# Nanobody recognition of a Listeria DUF4279 protein

The target was a DUF4279 domain-containing protein from Listeria: MSKTTVKAEFVAEGDYLEPEIISGLMQINPDEAWRKGEQIANKQKNRRTGSWSIGTNFEESFDVNEQLSKITIMLESKKDALQSMRETYNLEYAFIITIKIENNSKPAIHFNSDLIRFADLIKAEIGVDLYIYS

The starting binder was a nanobody (VHH): QVQLQESGGGLVQPGGSLRLSCAASGFSSSIYLDSWVRQAPGEGREWVSSIWSSNGATYYADSVKGRFTIARDNVKNTLYLLMDSLKSDDTAVYYCARIDRALGGMPSWGQGTQVTVSS

Structure prediction before any mutation:
Amino acid sequence: MSKTTVKAEFVAEGDYLEPEIISGLMQINPDEAWRKGEQIANKQKNRRTGSWSIGTNFEESFDVNEQLSKITIMLESKKDALQSMRETYNLEYAFIITIKIENNSKPAIHFNSDLIRFADLIKAEIGVDLYIYS
Amino acid sequence: QVQLQESGGGLVQPGGSLRLSCAASGFSSSIYLDSWVRQAPGEGREWVSSIWSSNGATYYADSVKGRFTIARDNVKNTLYLLMDSLKSDDTAVYYCARIDRALGGMPSWGQGTQVTVSS
Repeated sequence: MSKTTVKAEFVAEGDYLEPEIISGLMQINPDEAWRKGEQIANKQKNRRTGSWSIGTNFEESFDVNEQLSKITIMLESKKDALQSMRETYNLEYAFIITIKIENNSKPAIHFNSDLIRFADLIKAEIGVDLYIYS
Repeated sequence: QVQLQESGGGLVQPGGSLRLSCAASGFSSSIYLDSWVRQAPGEGREWVSSIWSSNGATYYADSVKGRFTIARDNVKNTLYLLMDSLKSDDTAVYYCARIDRALGGMPSWGQGTQVTVSS
């Protein structure tokens, strides 16, 4: 029987993003990263912007803050780097929460004050992608 | 718009040292990131080191930590890379780059200087 799962990601995007430089400044290896214009594997399409991201796996969860806190813990010591990179590289930041709801088993969807403050500090958007099964 | 010109490359034996320079001219804001990036024949670009203009914070790739030092001379508007304990794996064209907020994050690149480490 499938169970409700949650994934959280932090994403940085920008046309001039250089993945190796971002990783070096952050001292974090990304889960995914690419430059604008890179060919998408097995497709005749190229990436429309540069991207650098870290995330959780999909995890069984009843509270999205469980996944979000794993990401913010990695990032809170990096606030000065994030602010400088955003301004200098003209980057856009987002926290993306993806929820796969199974059997009407809904997690708590609310954002605690620590996340809201940190997202505002780095000018990150917060997005929710909701997939409801059965 | 900034213009960047590298110099100081050359042929050196393993274990040797070199100092690369990157002279900057033209417009820059007070907030930018200077970087060294290298490219060996037939390979992609590899980031080497960066330094912030604002606070002088420095960053290094694991492959060069302890051997290379990045520095800026703000009076001369010149970026340096001091390379010690050179290895054959360090053979590459070395480029400097500046990413300046005033240019919307668009990088300015130098033309490169060749470093060859061979016995």

The target site combined helical residues, including I21, L25, S84, M85, E87, T88 and Y89, with loop residues such as Y16, E18 and N90. At the start, the nanobody's CDR1 and CDR2 loops met target L25, and CDR2 also covered S84, M85 and T88. CDR3 reached target Y16 and E87 through Y89, while framework W47 rested against target E20, I21 and G24.

All structures and effects here were computed, and none was measured. Numbering is sequential along each chain and follows no antibody scheme.

## Step 1. S50F/I99Y

Binder S50 in CDR2 grazed target I21 and L25, and I99 in CDR3 lay against target T88 and Y89. With both made aromatic, predicted affinity fell, and the starting design was retained. No reliable binding pose emerged. The rings may have crowded the interface, but neither could be blamed individually.

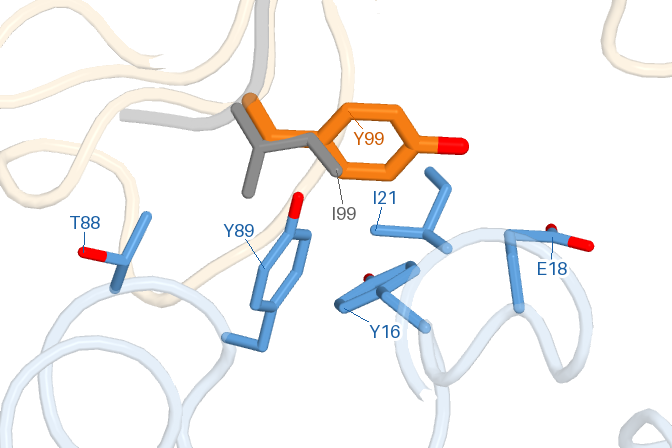
I99Y near target Y16, E18, I21, T88 and Y89, with the old side chain gray, the new one orange and target residues blue. Each close-up shows one of several predicted models, with close polar atoms joined by dashes; the text counts only contacts that most of the models share.

## Step 2. P107W

In CDR3, P107 rested against target Y16. Tryptophan here was computed to be unfavorable, so proline stayed. The variant could not be placed on the target with confidence, perhaps because the indole was too large or the loop needed proline's rigidity.

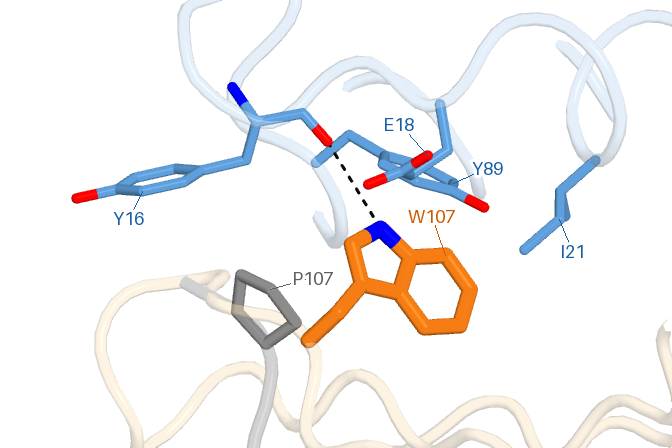
P107W with target Y16, E18, I21 and Y89.

## Step 3. I31N/M106R

Binder I31 in CDR1 only brushed target T88, while M106 in CDR3 leaned on target Y16. Computed binding went up with the paired edits, and both were carried forward.

N31 formed a hydrogen bond to target T88, and R106 both lay against target Y16 and hydrogen-bonded to it. Binder I99 also gained contact with target I21. Polar side chains plausibly suited the hydroxyl-bearing threonine and tyrosine, although the gain could not be assigned to either edit alone.

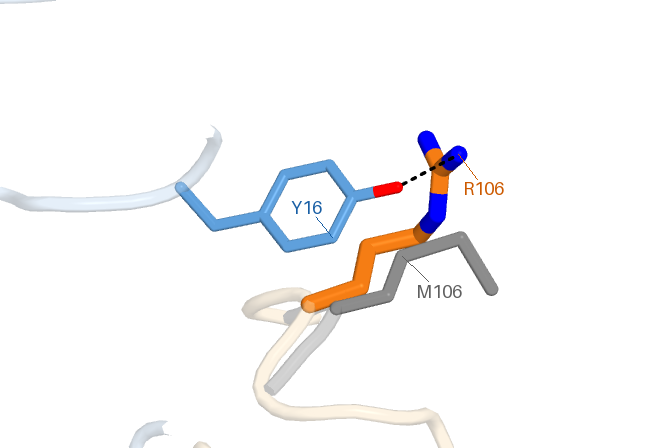
M106R beside target Y16.

## Step 4. N31L

Leucine replaced binder N31, the hydrogen-bond partner of target T88. The variant was expected to be a weaker binder than the best design so far and was dropped. L31 touched target E87, but the bond to T88 was gone, as were binder R106's bond to target Y16 and binder I99's contact with target I21. A nonpolar side chain probably matched this polar patch poorly.

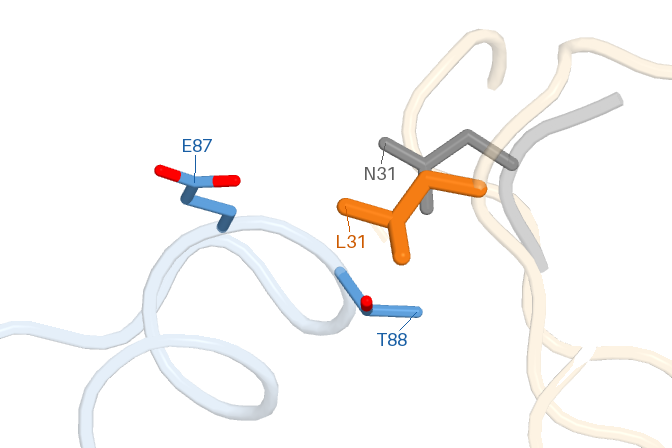
N31L with target E87 and T88.

## Step 5. R101K

In the best design so far, R101 of CDR3 lay along target E87 and T88, though without its initial salt bridge to E87. Predicted affinity rose with lysine, and the edit was kept. K101 held both contacts and formed a salt bridge with target E87, while binder R106 lost its hydrogen bond to target Y16. The shorter side chain may have positioned its charge better.

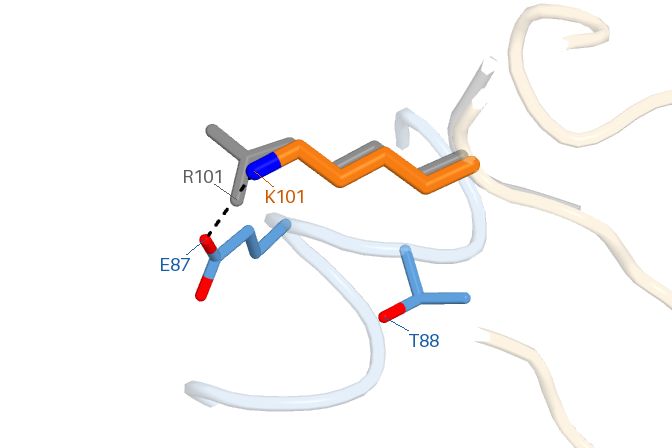
R101K with target E87 and T88.

## Step 6. W52L/P107A

Binder W52 in CDR2 covered target S84, M85 and T88, and binder P107 now touched target Y16 and E18. When both were made smaller, computed binding went down sharply, and neither edit was kept.

L52 reached only target S84, and A107 only target E18. Binder I99, K101 and W109 also lost their respective contacts with target I21, T88 and E18. Reduced packing was the likely cause, though this step did not separate the two edits.

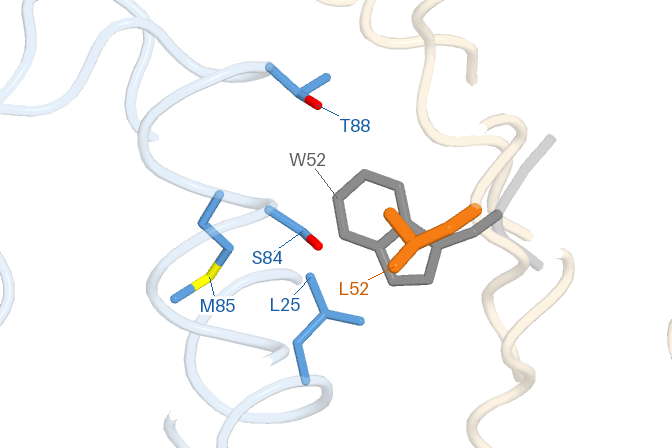
W52L with target L25, S84, M85 and T88.

## Step 7. S35G

Binder S35 in CDR1 made only glancing contact with target I21. Removing its side chain was expected to reduce affinity, so serine remained. G35 had no persistent target contact, and binder P107 lost touch with target E18. Serine may have supported the binding face in a way that flexible glycine could not.

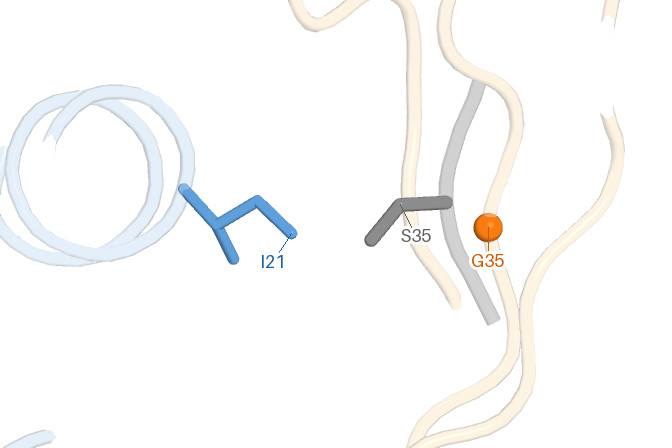
S35G near target I21.

## Step 8. W52F

Binder W52, still against target S84, M85 and T88, was changed to phenylalanine. The edit was computed to be favorable and joined the best design so far.

F52 kept target S84 and M85 and exchanged T88 for L25. Binder Y59 gained target A81, and binder R106 regained its hydrogen bond to target Y16. Meanwhile, binder L33 left target L25, and binder K101 lost both its packing and its salt bridge with target E87. The smaller ring seemed to fit the hydrophobic patch well enough to outweigh these losses.

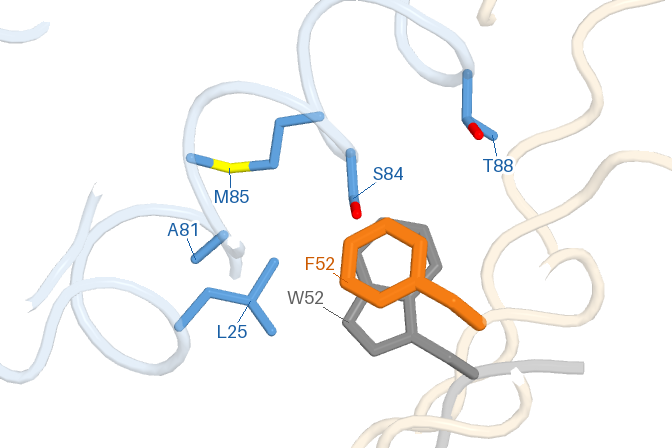
W52F with target L25, A81, S84, M85 and T88.

## Step 9. I99V

Binder I99 now contacted target I21 and Y89. On shortening it to valine, predicted affinity fell, and isoleucine was retained. V99 touched target T88 and Y89 but no longer I21, and binder K101 lost target T88.

Binder L33 gained target Y89, and binder R45 and K101 formed salt bridges to target E18 and E87, respectively. The hydrophobic reach to target I21 apparently mattered more than these additions.

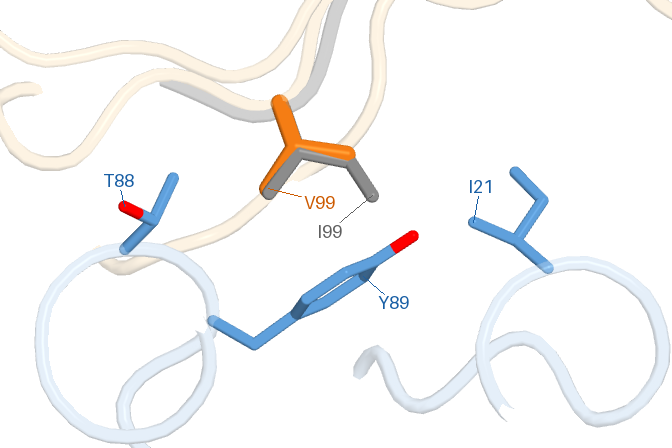
I99V with target I21, T88 and Y89.

## Step 10. R106K

Lysine replaced binder R106, which lay against target Y16 and hydrogen-bonded to it. Computed binding was essentially unchanged, and arginine stayed. K106 preserved the packing without the hydrogen bond, and framework W109 lost contact with target I21. This suggested that the bond contributed little and that either long, basic side chain could serve.

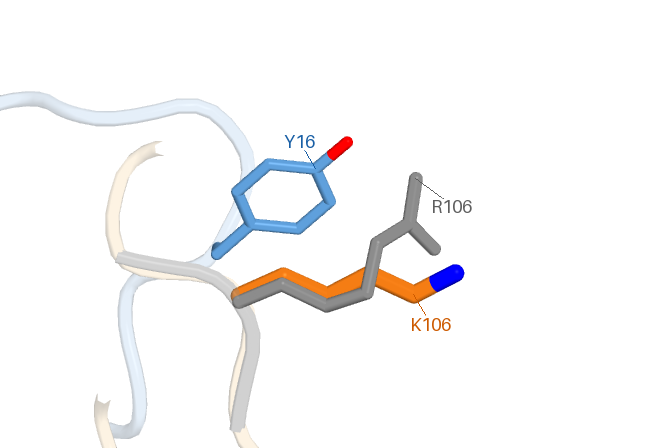
R106K beside target Y16.

## Step 11. G105F

In CDR3, G105 skimmed target Y16, T88, Y89 and N90. The phenylalanine variant was expected to be a much weaker binder and was discarded. The nanobody adopted a different pose, with F105 against target D80 and A81 and a backbone hydrogen bond to target S84. The original arrangement probably had no room for a ring here.

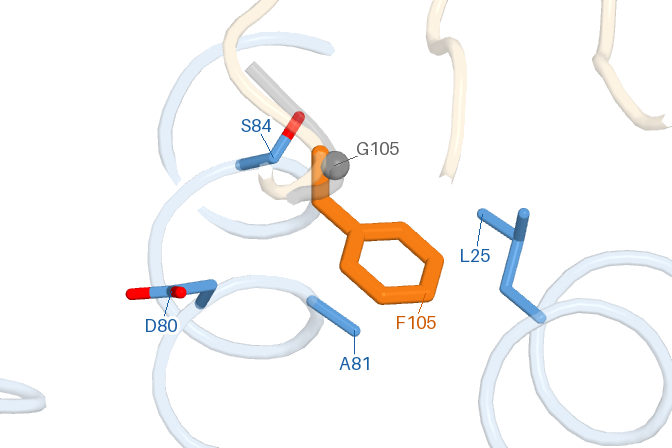
G105F with target L25, D80, A81 and S84, the old binder laid onto the new pose.

## Step 12. Y59L

Y59 in CDR2 spanned target L25 and A81. Leucine in its place was computed to be unfavorable and was not kept. L59 held only target L25, and binder F52 lost target M85, although binder I99 gained target T88. The aromatic ring probably supplied reach and helped seat the binder's F52.

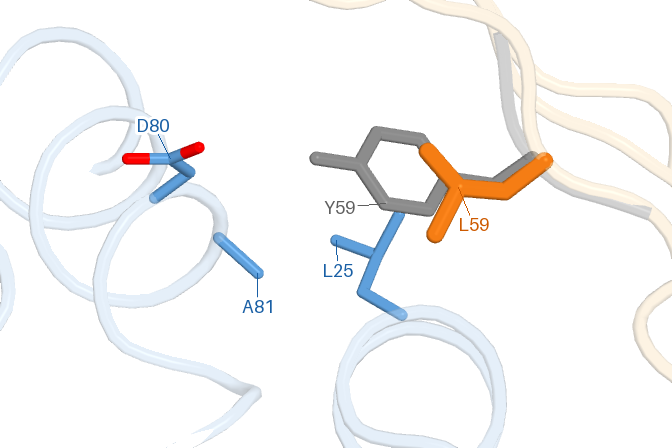
Y59L with target L25, D80 and A81.

## Step 13. N31D

Binder N31, hydrogen-bonded to target T88, was exchanged for the similarly shaped aspartate. Predicted affinity held about level, so asparagine remained. D31 kept the bond but brought a negative charge near target E87. Binder K101 regained contact with that glutamate, and binder R106 lost its bond to target Y16. Taken with N31L, the result suggested that hydrogen bonding mattered more here than neutrality.

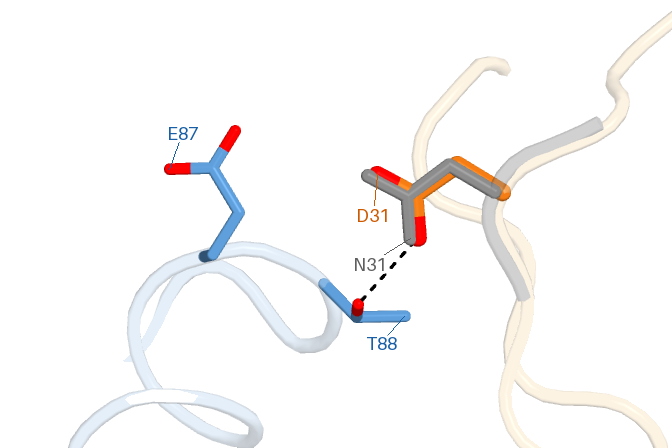
N31D with target E87 and T88.

## Step 14. Y59F/G105N

Binder Y59 contacted target L25 and A81, while binder G105 lightly touched target Y16, T88, Y89 and N90. With both edited, computed binding went down, and the pair was set aside.

F59 kept the tyrosine's contacts. N105 lay against target Y89 and hydrogen-bonded to the backbone of target T88. Binder R45 gained a salt bridge to target E20, and binder K101 a hydrogen bond to the backbone of target E87, but binder I99 lost target I21 and K101 lost target T88. The new polar contacts may have come at the expense of better packing, though a cost from the missing tyrosine hydroxyl could not be excluded.

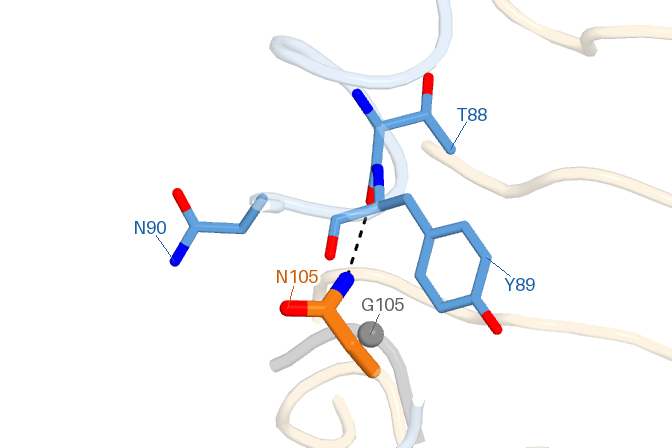
G105N with target T88, Y89 and N90.

## Step 15. F52L

Leucine replaced binder F52, which sat against target L25, S84 and M85. This edit was expected to reduce affinity greatly, and phenylalanine was retained. L52 touched only target S84. Binder N31 and R106 lost their hydrogen bonds and binder Y59 lost target A81, while binder L33 and K101 regained target L25 and E87. Leucine seemed unable to fill the space that either aromatic ring had occupied.

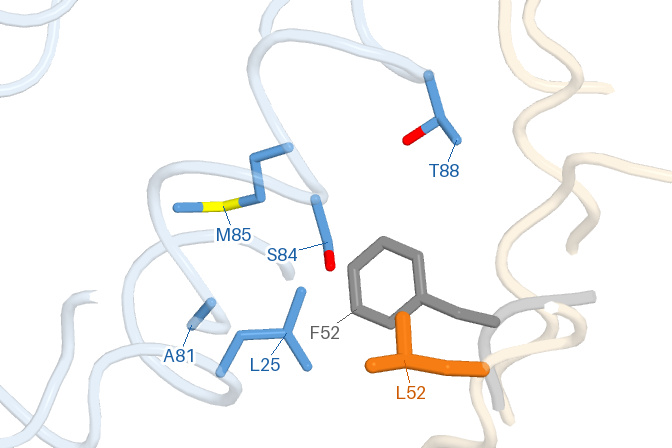
F52L with target L25, A81, S84, M85 and T88.

## What this target wants from a binder

The best design overall came from step 8 and carried I31N/W52F/R101K/M106R. Its predicted affinity was far above that of the start, and its interface was modelled with confidence.

Its sequence was: QVQLQESGGGLVQPGGSLRLSCAASGFSSSNYLDSWVRQAPGEGREWVSSIFSSNGATYYADSVKGRFTIARDNVKNTLYLLMDSLKSDDTAVYYCARIDKALGGRPSWGQGTQVTVSS

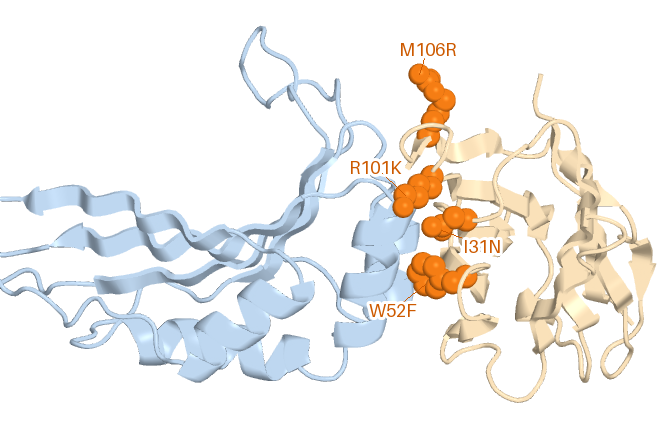
The final complex, with the target pale blue, the binder pale orange and side chains that differ from the start as orange spheres.

The predictions favored a closely fitted hydrophobic center. Binder position 52 did best with an aromatic ring, preferably phenylalanine, against target L25, S84 and M85. Tyrosine at binder position 59 spanned target L25 and A81, and isoleucine at 99 linked target I21 and Y89. Framework W47 and W109 added packing around target I21 but were never varied.

Around this center, the predictions favored a small hydrogen-bonding residue at binder position 31 for target T88, and arginine or lysine at 106 with proline at 107 for target Y16. They also preferred lysine over arginine at 101, serine over glycine at 35, and glycine at 105.

They argued against leucine at binder positions 31, 52 and 59, a shorter side chain at 99, and bulky rings at 105, at 107, or at 50 and 99 together. Added salt bridges and hydrogen bonds did not raise predicted affinity when central packing was lost along the way.